User: The target is a cytoplasmic protein from Bacteroidota: MNHEILREIITTPMPYGKYKGTMIADLPLYYLEWFASQGFPKGKLGMLLATTFEIKTNGLQEIIDTLKKL

The starting nanobody, numbered sequentially along its chain: QVQLVETGGGLVQPGGSLRLSCTASGFSIGSFGMNWVRQAPGKGLEWLSGILAFANFGYYADSVKGRFTISRDNAKNTLYLQMNSLQPDDTAVYFCAKQRPYGGRRDHPDAFDIWGQGTQVTVSS

The predicted pose of the binder on its target:
């Protein structure tokens, strides 16, 4: 199973803003909701943020927790 | 024009298998969360499975975990549901549905913005 983007959300720090340095998978839902309302950034960062938002809004945090054990 | 079309339903005996297909037009299936939902006779909608946008990762309701497998083929713009060990309680109309961007919860009717017409699956002796 190809999980490259899922690995990246737990290993990529937020490059700017209030949560600079926080891993994207650890960003709080309200912060991700703000990006969703404004439009996610283009490119890789936007895909990582959007994927994390989808995981958290669907109650799938267990995926993130499982990947962190690997 | 944006459209989802399900195929592959039919009559199957208990313990049998079916593979449903859902072909999308007007958008790329790999860029959105995609889902399977069913409605048994006289009952409400039941979410079964989803696959994440941009990732080939499927997740499942407890009622179908281990028996059903979601997948997609981006080249054919088609979503699949492999259903094994089917039982009479699996009899329903099966819909594919596109996750609304930023729509949130899959257990809410507004989570999906595009639905297929559905395909009937009947599990009977």
């Amino acid at each position: 199973m190809n999980h490259e983007i899922l690995r990246e959300i737990i290993t990529t720090p937020m490059p700017y803003g209030k949560y600079k340095g926080t891993m994207i998978a650890d960003l709080p839902l309200y912060y991700l909701e703000w990006f969703a309302s404004q439009g996610f950034p283009k490119g890789k960062l936007g895909m990582l943020l959007a994927t994390t938002f989808e995981i958290k809004t669907n109650g799938l945090q267990e995926i993130i927790d499982t990947l962190k054990k690997l | 024009q944006v459209q989802l079309v399900e195929t592959g339903g039919g009559l199957v005996q208990p313990g049998g298998s079916l593979r449903l297909s859902c072909t999308a037009s007007g958008f790329s299936i790999g860029s959105f969360g995609m889902n399977w939902v069913r409605q048994a006779p006289g009952k409400g909608l039941e979410w079964l499975s989803g696959i994440l946008a941009f990732a080939n990762f499927g997740y499942y309701a407890d009622s179908v975990k281990g028996r059903f497998t979601i997948s997609r083929d981006n080249a054919k713009n088609t979503l699949y549901l492999q259903m094994n060990s089917l039982q009479p309680d699996d009899t329903a109309v099966y819909f594919c549905a596109k996750q609304r961007p930023y729509g949130g919860r899959r257990d809410h009717p507004d989570a999906f913005d595009i639905w297929g017409q559905g395909t009937q699956v009947t599990v009977s002796s």

Expert: Every structure here, and every gain, loss or lack of change in binding, is computed rather than measured.

User: Does A53P/F54Y/Q99K reduce how well the binder holds onto the target?

Expert: The starting design has no reliable pose from which to read the old contacts. But no, the predicted hold becomes firmer, and this variant becomes the parent. In CDR2, Pro53 rests against target Glu54 and makes a backbone hydrogen bond to target Thr51, while Tyr54 covers target Ile5 and Met47. In CDR3, Lys99 forms a salt bridge with target Glu54 and hydrogen-bonds to target Thr57. A stiffer loop and a complementary charge may both help, though no swap is isolated.

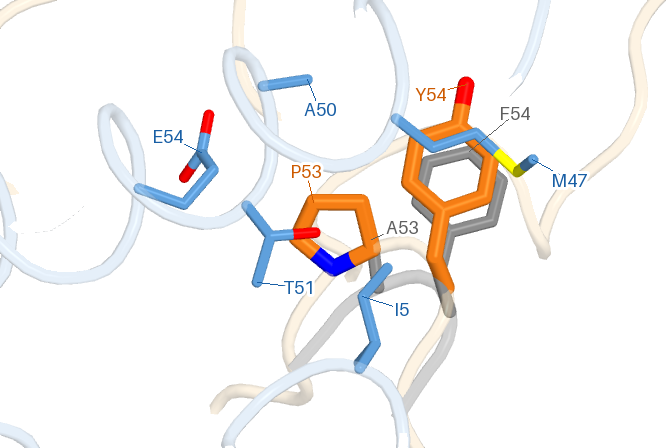
F54Y and A53P beside target Ile5, Met47, Thr51 and Glu54, with old side chains gray, new ones orange and target residues blue. The close-ups each come from a single predicted structure, whose polar contacts are dashed; the discussion ignores those that don't recur across predictions.

User: L52V/P53D/R106L changes Pro53, along with Leu52, which lies against target Glu54 and Ile55, and Arg106, which hydrogen-bonds to the backbone of target Asn58. Does it retain less affinity than the parent?

Expert: Yes, it is predicted to retain far less, and no dependable pose remains. Asp53 would put a negative charge beside target Glu54, and the shorter Val52 may leave a gap.

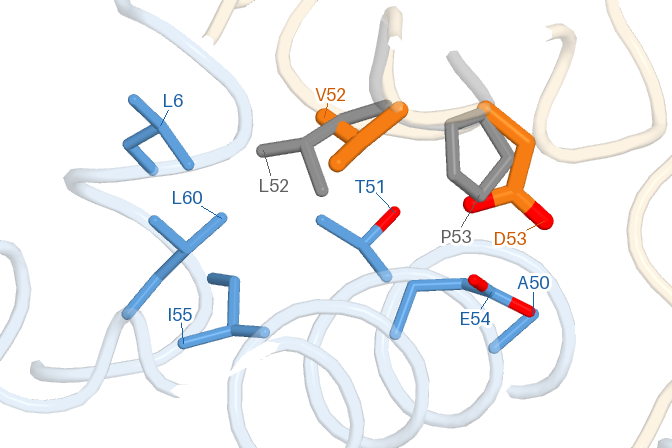
L52V and P53D laid onto the parent's pose, near target Thr51, Glu54 and Ile55.

User: Is binding worse or better with Y59L/Y102M/R105L?

Expert: The binder's Tyr59 hydrogen-bonds to target Asn58 and leans on it and target Leu60. Tyr102 meets target Ala36 and Ser37, and Arg105 grazes target Thr57. Predicted binding is far worse, with no clear placement. Leucine cannot supply Tyr59's side-chain hydrogen bonding, which is one possible cause.

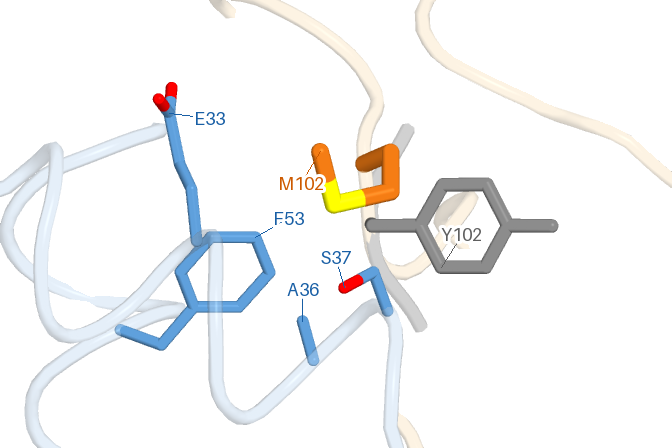
Y102M near target Ala36, Ser37 and Phe53.

User: Does F32Y/Y102G/R106Y loosen the binder's hold?

Expert: Phe32 in CDR1 has no lasting contact, Tyr102 sits on target Ala36 and Ser37, and Arg106 bonds to target Asn58. No, the modelled hold is firmer, and this is the new parent. Tyr32 still has no steady partner, Gly102 only brushes target Ala36 and Phe53, and Tyr106 lies against target Asn58. Elsewhere, Ala55 reaches target Leu6, while Lys99 loses its bond to target Thr57. The ring at binder position 102 appears dispensable, and glycine may let CDR3 settle more comfortably.

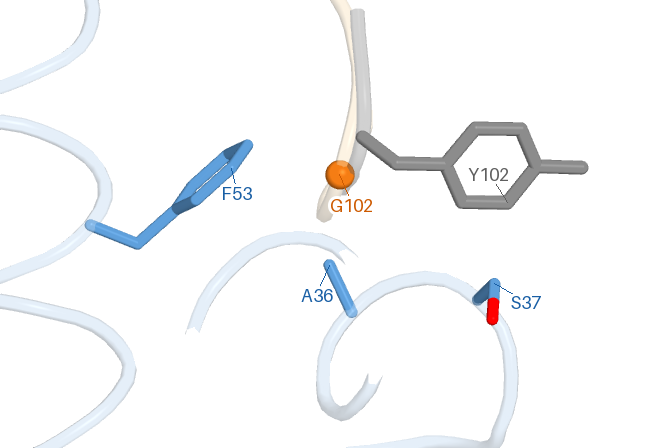
Y102G beside target Ala36, Ser37 and Phe53.

User: Does F57P/Y59L/G103S retain less affinity than this parent?

Expert: Phe57 contacts target Ile63, Tyr59 holds target Asn58 and Leu60, and Gly103 skims target Phe53. Yes, expected affinity is far lower, and the pose becomes uncertain. Removing both CDR2 rings probably uncovers the hydrophobic patch at target Leu60 and Ile63, and proline may distort the loop.

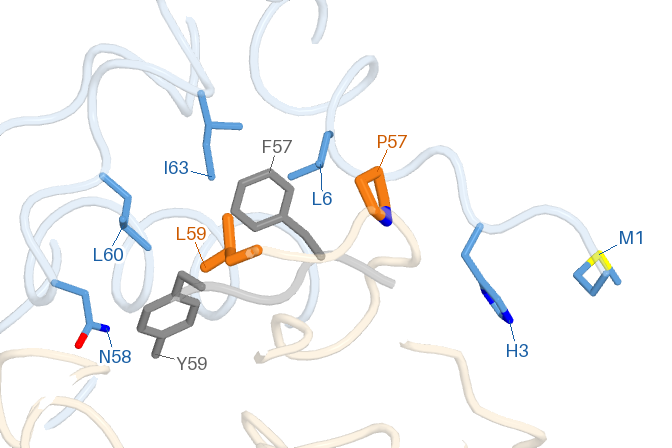
Y59L and F57P near target Asn58, Leu60 and Ile63.

User: Is binding worse or better with A55F/Y59W/G104S?

Expert: Ala55 touches target Leu6, Tyr59 bonds to target Asn58, and Gly104 has no regular partner. Computed binding is far worse, without a trustworthy pose. Phenylalanine may be too bulky for alanine's space, and tryptophan, though aromatic, places its hydrogen-bond donor differently from tyrosine.

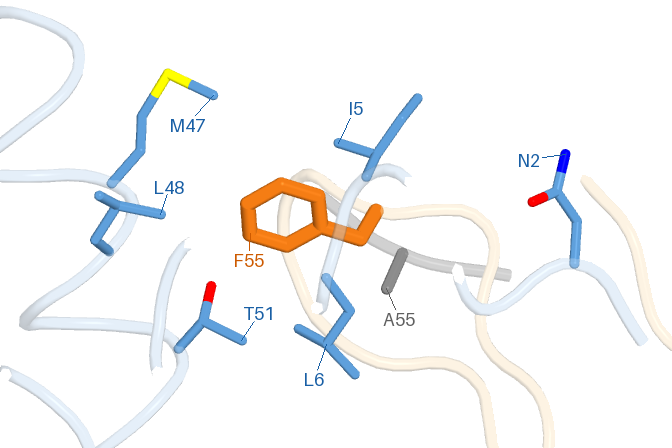
A55F among target Ile5, Leu6, Met47 and Thr51.

User: Does Y59L/R105F/Y106L weaken the hold?

Expert: Tyr59 and Tyr106 both press against target Asn58, while Arg105 lightly touches it and target Thr57. Yes, the predicted hold is greatly reduced, and the binder finds no definite position. Purely hydrophobic replacements probably suit the polar amide of target Asn58 poorly.

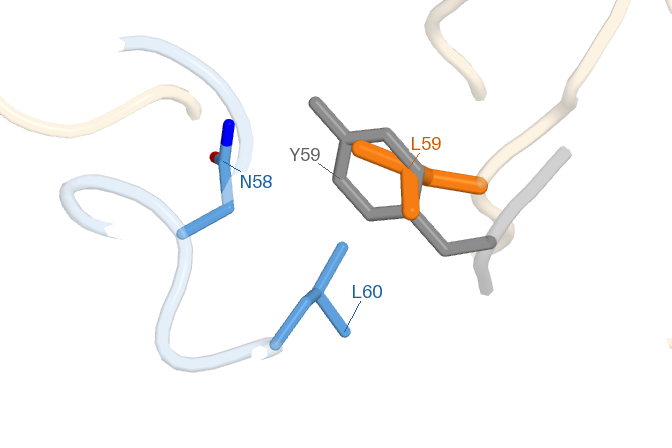
Y59L beside target Asn58 and Leu60.

User: Does S31D/P53V/F57I keep less affinity than the parent?

Expert: Ser31 has no stable contact, Pro53 meets target Glu54, and Phe57 meets target Ile63. Yes, it is predicted to keep less. Asp31 stays unengaged and Val53 still meets target Glu54, but Ile57 lies against target His3 and Leu6 instead. Leu52 gains target Leu60, while Ala55 loses target Leu6. The rearranged packing may not make up for losing proline's rigidity and phenylalanine's reach.

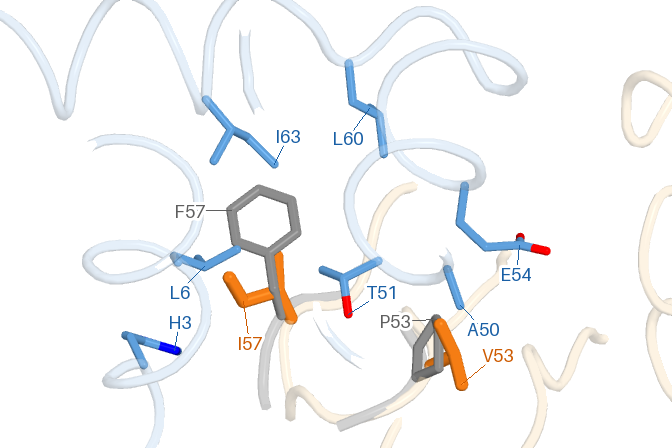
F57I and P53V with target His3, Leu6, Glu54 and Ile63.

User: Is binding worse or better with Y59M/R100K/Y106F?

Expert: Both tyrosines contact target Asn58, and Arg100 touches nothing consistently. Modelled binding is far worse, and no convincing pose emerges. R100K and Y106F are conservative, so the loss of Tyr59's ring and hydroxyl is the likeliest explanation.

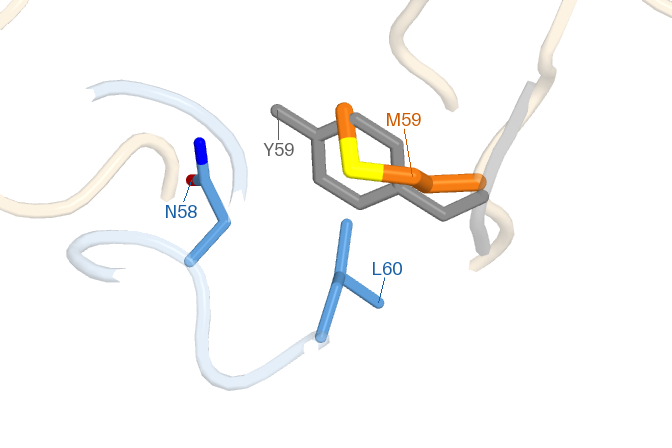
Y59M next to target Asn58 and Leu60.

User: Does F57W/Y59L/K99S reduce the hold?

Expert: Phe57 rests on target Ile63, Tyr59 bonds to target Asn58, and Lys99 pairs with target Glu54. Yes, the computed hold drops sharply, leaving the pose unresolved. Serine cannot form the salt bridge, nor leucine the hydrogen bond, so the binder probably loses polar anchors in both loops.

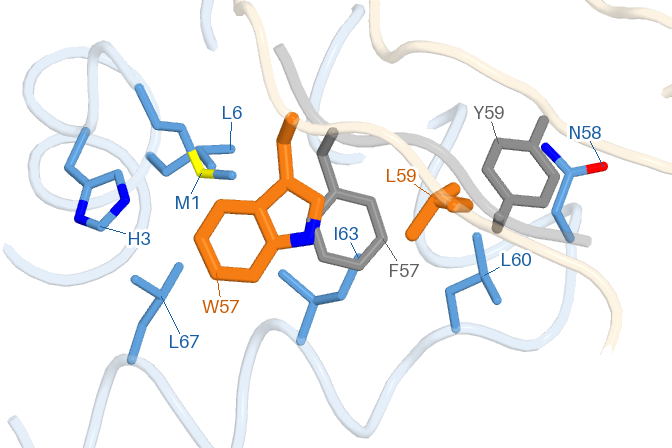
F57W and Y59L near target Leu6, Asn58, Leu60 and Ile63.

User: Does G102Y/G103Y/Y106Q retain less affinity than the parent?

Expert: Both glycines graze target Phe53, Gly102 also grazes target Ala36, and Tyr106 leans on target Asn58. Yes, predicted affinity is much lower, with no reliable placement. An earlier parent accommodates Tyr102, so crowding from Tyr103 or the change to Gln106 seems more suspect.

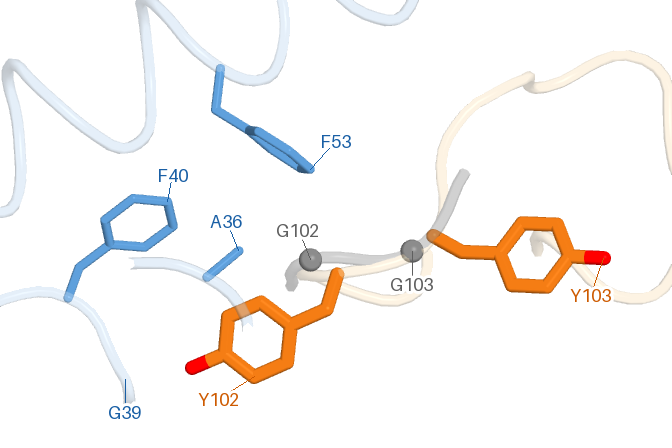
G102Y and G103Y near target Ala36, Phe40 and Phe53.

User: Is binding worse or better with P53S/Y54R/R100Y?

Expert: Pro53 sits against target Glu54, Tyr54 covers target Ile5 and Met47, and Arg100 lacks a steady partner. Binding is expected to be far worse, and the pose is unsettled. Serine may slacken CDR2, while Arg54 would bring a charge to a hydrophobic surface.

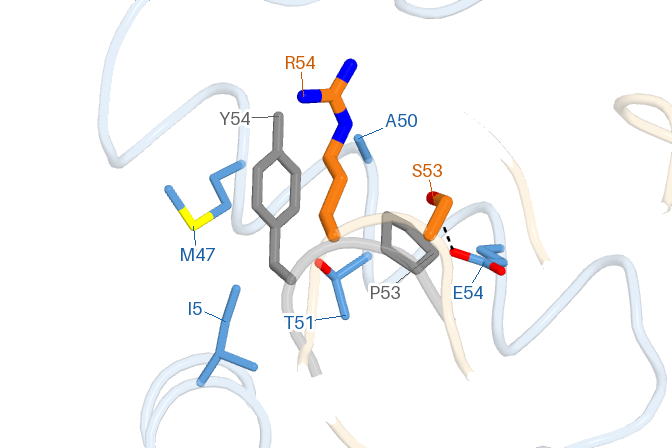
Y54R and P53S beside target Ile5, Met47 and Glu54.

User: Does I29V/A55V/H108N lessen the binder's hold?

Expert: Of these residues, only Ala55 has a consistent contact, with target Leu6. No, the predicted hold becomes firmer, and this variant takes over as parent. Val55 touches both target Ile5 and Leu6, while Tyr54 gives up target Ile5. Val29 and Asn108 have no lasting contacts, so a snugger hydrophobic fit by Val55 is the plausible reason, although that swap is not tested alone.

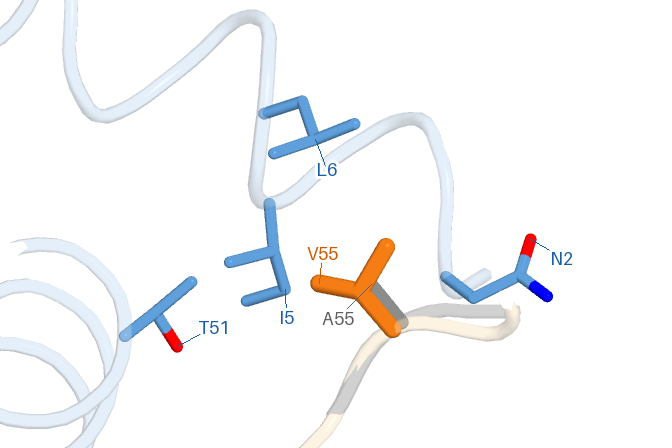
A55V beside target Ile5, Leu6 and Thr51.

User: Does L52V/V55Q/R105T retain less affinity than this parent?

Expert: Leu52 contacts target Glu54 and Ile55, Val55 contacts target Ile5 and Leu6, and Arg105 skims target Thr57 and Asn58. Yes, modelled affinity is far lower, with no credible pose. Glutamine is probably too polar for valine's site, and shortening Leu52 again accompanies a large loss.

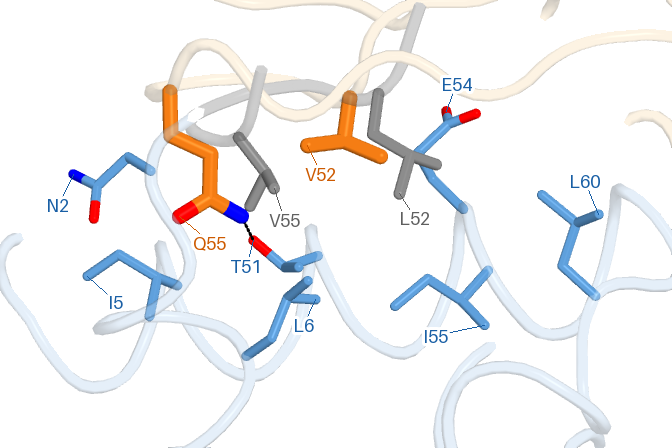
V55Q and L52V with target Ile5, Leu6, Glu54 and Ile55.

User: Is binding worse or better with G103L/G104Y/Y106F?

Expert: Gly103 brushes target Phe53 and Thr57, and Gly104 brushes target Thr57 and Asn58. In this parent, Tyr106 both rests on target Asn58 and makes a backbone hydrogen bond to it. Predicted binding is far worse. Leu103 reaches target Leu29, Glu33 and Thr57, Tyr104 just grazes target Thr57, and Phe106 stays against target Asn58 without the hydrogen bond. The added packing does not compensate, perhaps because the glycines allow a loop shape that larger residues strain.

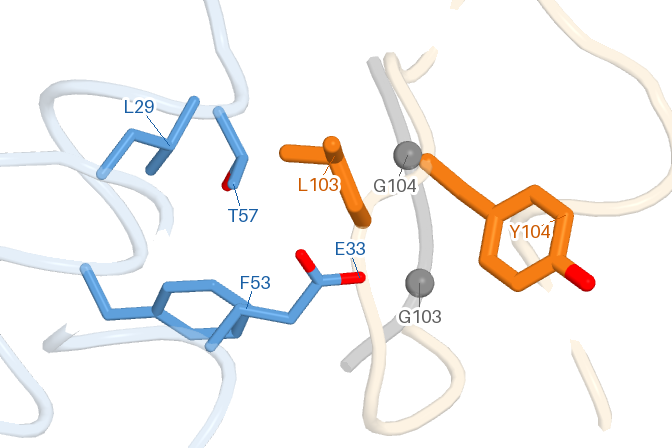
G103L and G104Y near target Leu29, Glu33 and Thr57, with the parent laid onto the variant's pose.

User: Does P53T/Y54V/G102L reduce the hold?

Expert: Pro53 meets target Glu54, Tyr54 meets target Met47, and Gly102 skims target Ala36 and Phe53. Yes, the computed hold is much reduced, and the binder shifts. Thr53 hydrogen-bonds to target Glu54, Val54 keeps target Met47, and Leu102 lies on target Phe53 and Thr57. Leu52 gains target Ile63, and Phe57 gains target His3 and Leu6. However, Val55 leaves target Leu6, and Tyr59 loses both its bond and its packing with target Asn58. Those losses seem to outweigh the gains.

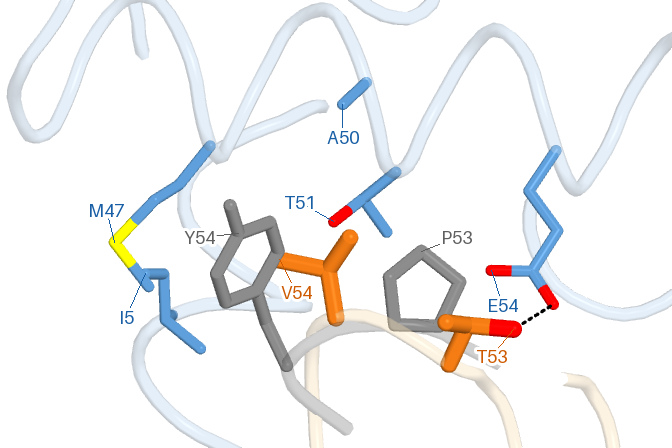
Y54V and P53T near target Met47, Thr51 and Glu54.

User: Does Y54V/Y59L/R105G keep less affinity than the parent?

Expert: Tyr54 covers target Met47, Tyr59 engages target Asn58 and Leu60, and Arg105 grazes target Thr57 and Asn58. Yes, it is expected to keep far less, and its position is undetermined. Smaller aliphatic side chains probably cannot replace the broad tyrosine rings or Tyr59's hydrogen bond.

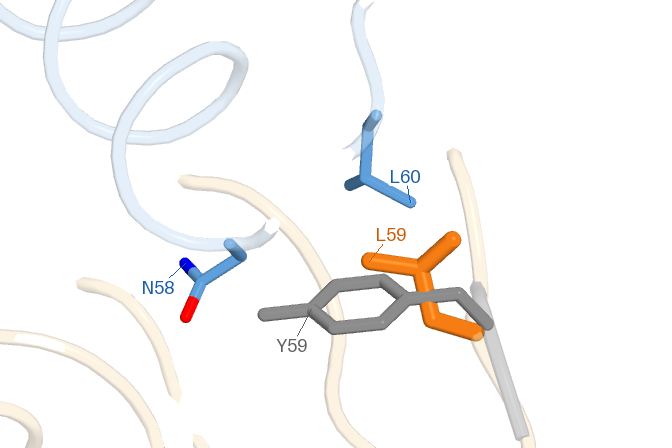
Y59L laid onto the parent's pose, beside target Asn58 and Leu60.

User: Is binding worse or better with V55L/Y59K/K99E?

Expert: Val55 sits on target Ile5 and Leu6, Tyr59 on target Asn58 and Leu60, and Lys99 pairs with target Glu54. Predicted binding is far worse, with no dependable pose. Glu99 would turn the salt bridge into repulsion, and the other swaps may also disturb CDR2 packing.

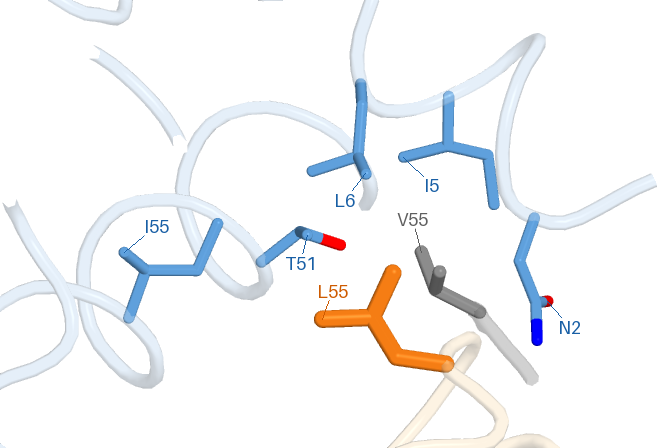
V55L among target Ile5, Leu6, Thr51 and Ile55.

User: Which design is best overall, and what does this target want from a binder?

Expert: The best carries A53P/F54Y/Q99K, F32Y/Y102G/R106Y and I29V/A55V/H108N. Its predicted binding is far better than the starting design's, with moderate confidence in the interface.

Its sequence is: QVQLVETGGGLVQPGGSLRLSCTASGFSVGSYGMNWVRQAPGKGLEWLSGILPYVNFGYYADSVKGRFTISRDNAKNTLYLQMNSLQPDDTAVYFCAKKRPGGGRYDNPDAFDIWGQGTQVTVSS

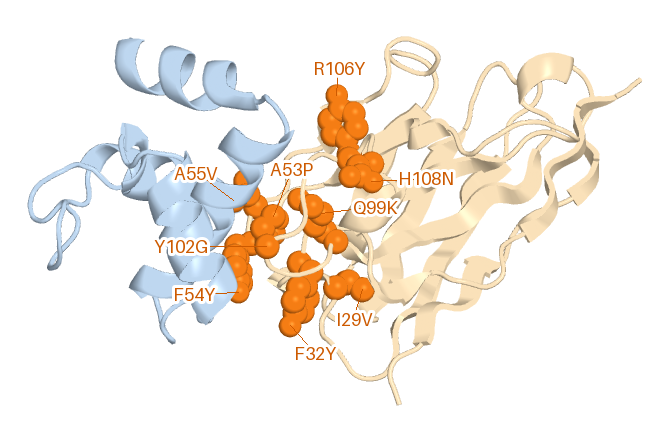
The whole final complex, with the target pale blue, the binder pale orange and side chains that differ from the start as orange spheres.

The predictions favor a largely hydrophobic CDR2 against the target's helices. That means Leu52 on target Glu54 and Ile55, a rigid Pro53 against target Glu54, and aromatic Tyr54 and Phe57 on target Met47 and Ile63 respectively. A compact Val55 suits target Ile5 and Leu6. For polar anchors, they favor a positive Lys99 opposite target Glu54, with Tyr59 and Tyr106 around target Asn58.

They disfavor acidic residues near target Glu54, a shorter side chain at binder position 52, larger or polar ones at 55, and bulk in place of the glycines at 102 to 104. Because the swaps come in groups, each preference is an inference. The most consistent is to keep the binder's Tyr59, with its ring and hydroxyl, since every variant that replaces it is predicted to bind far worse.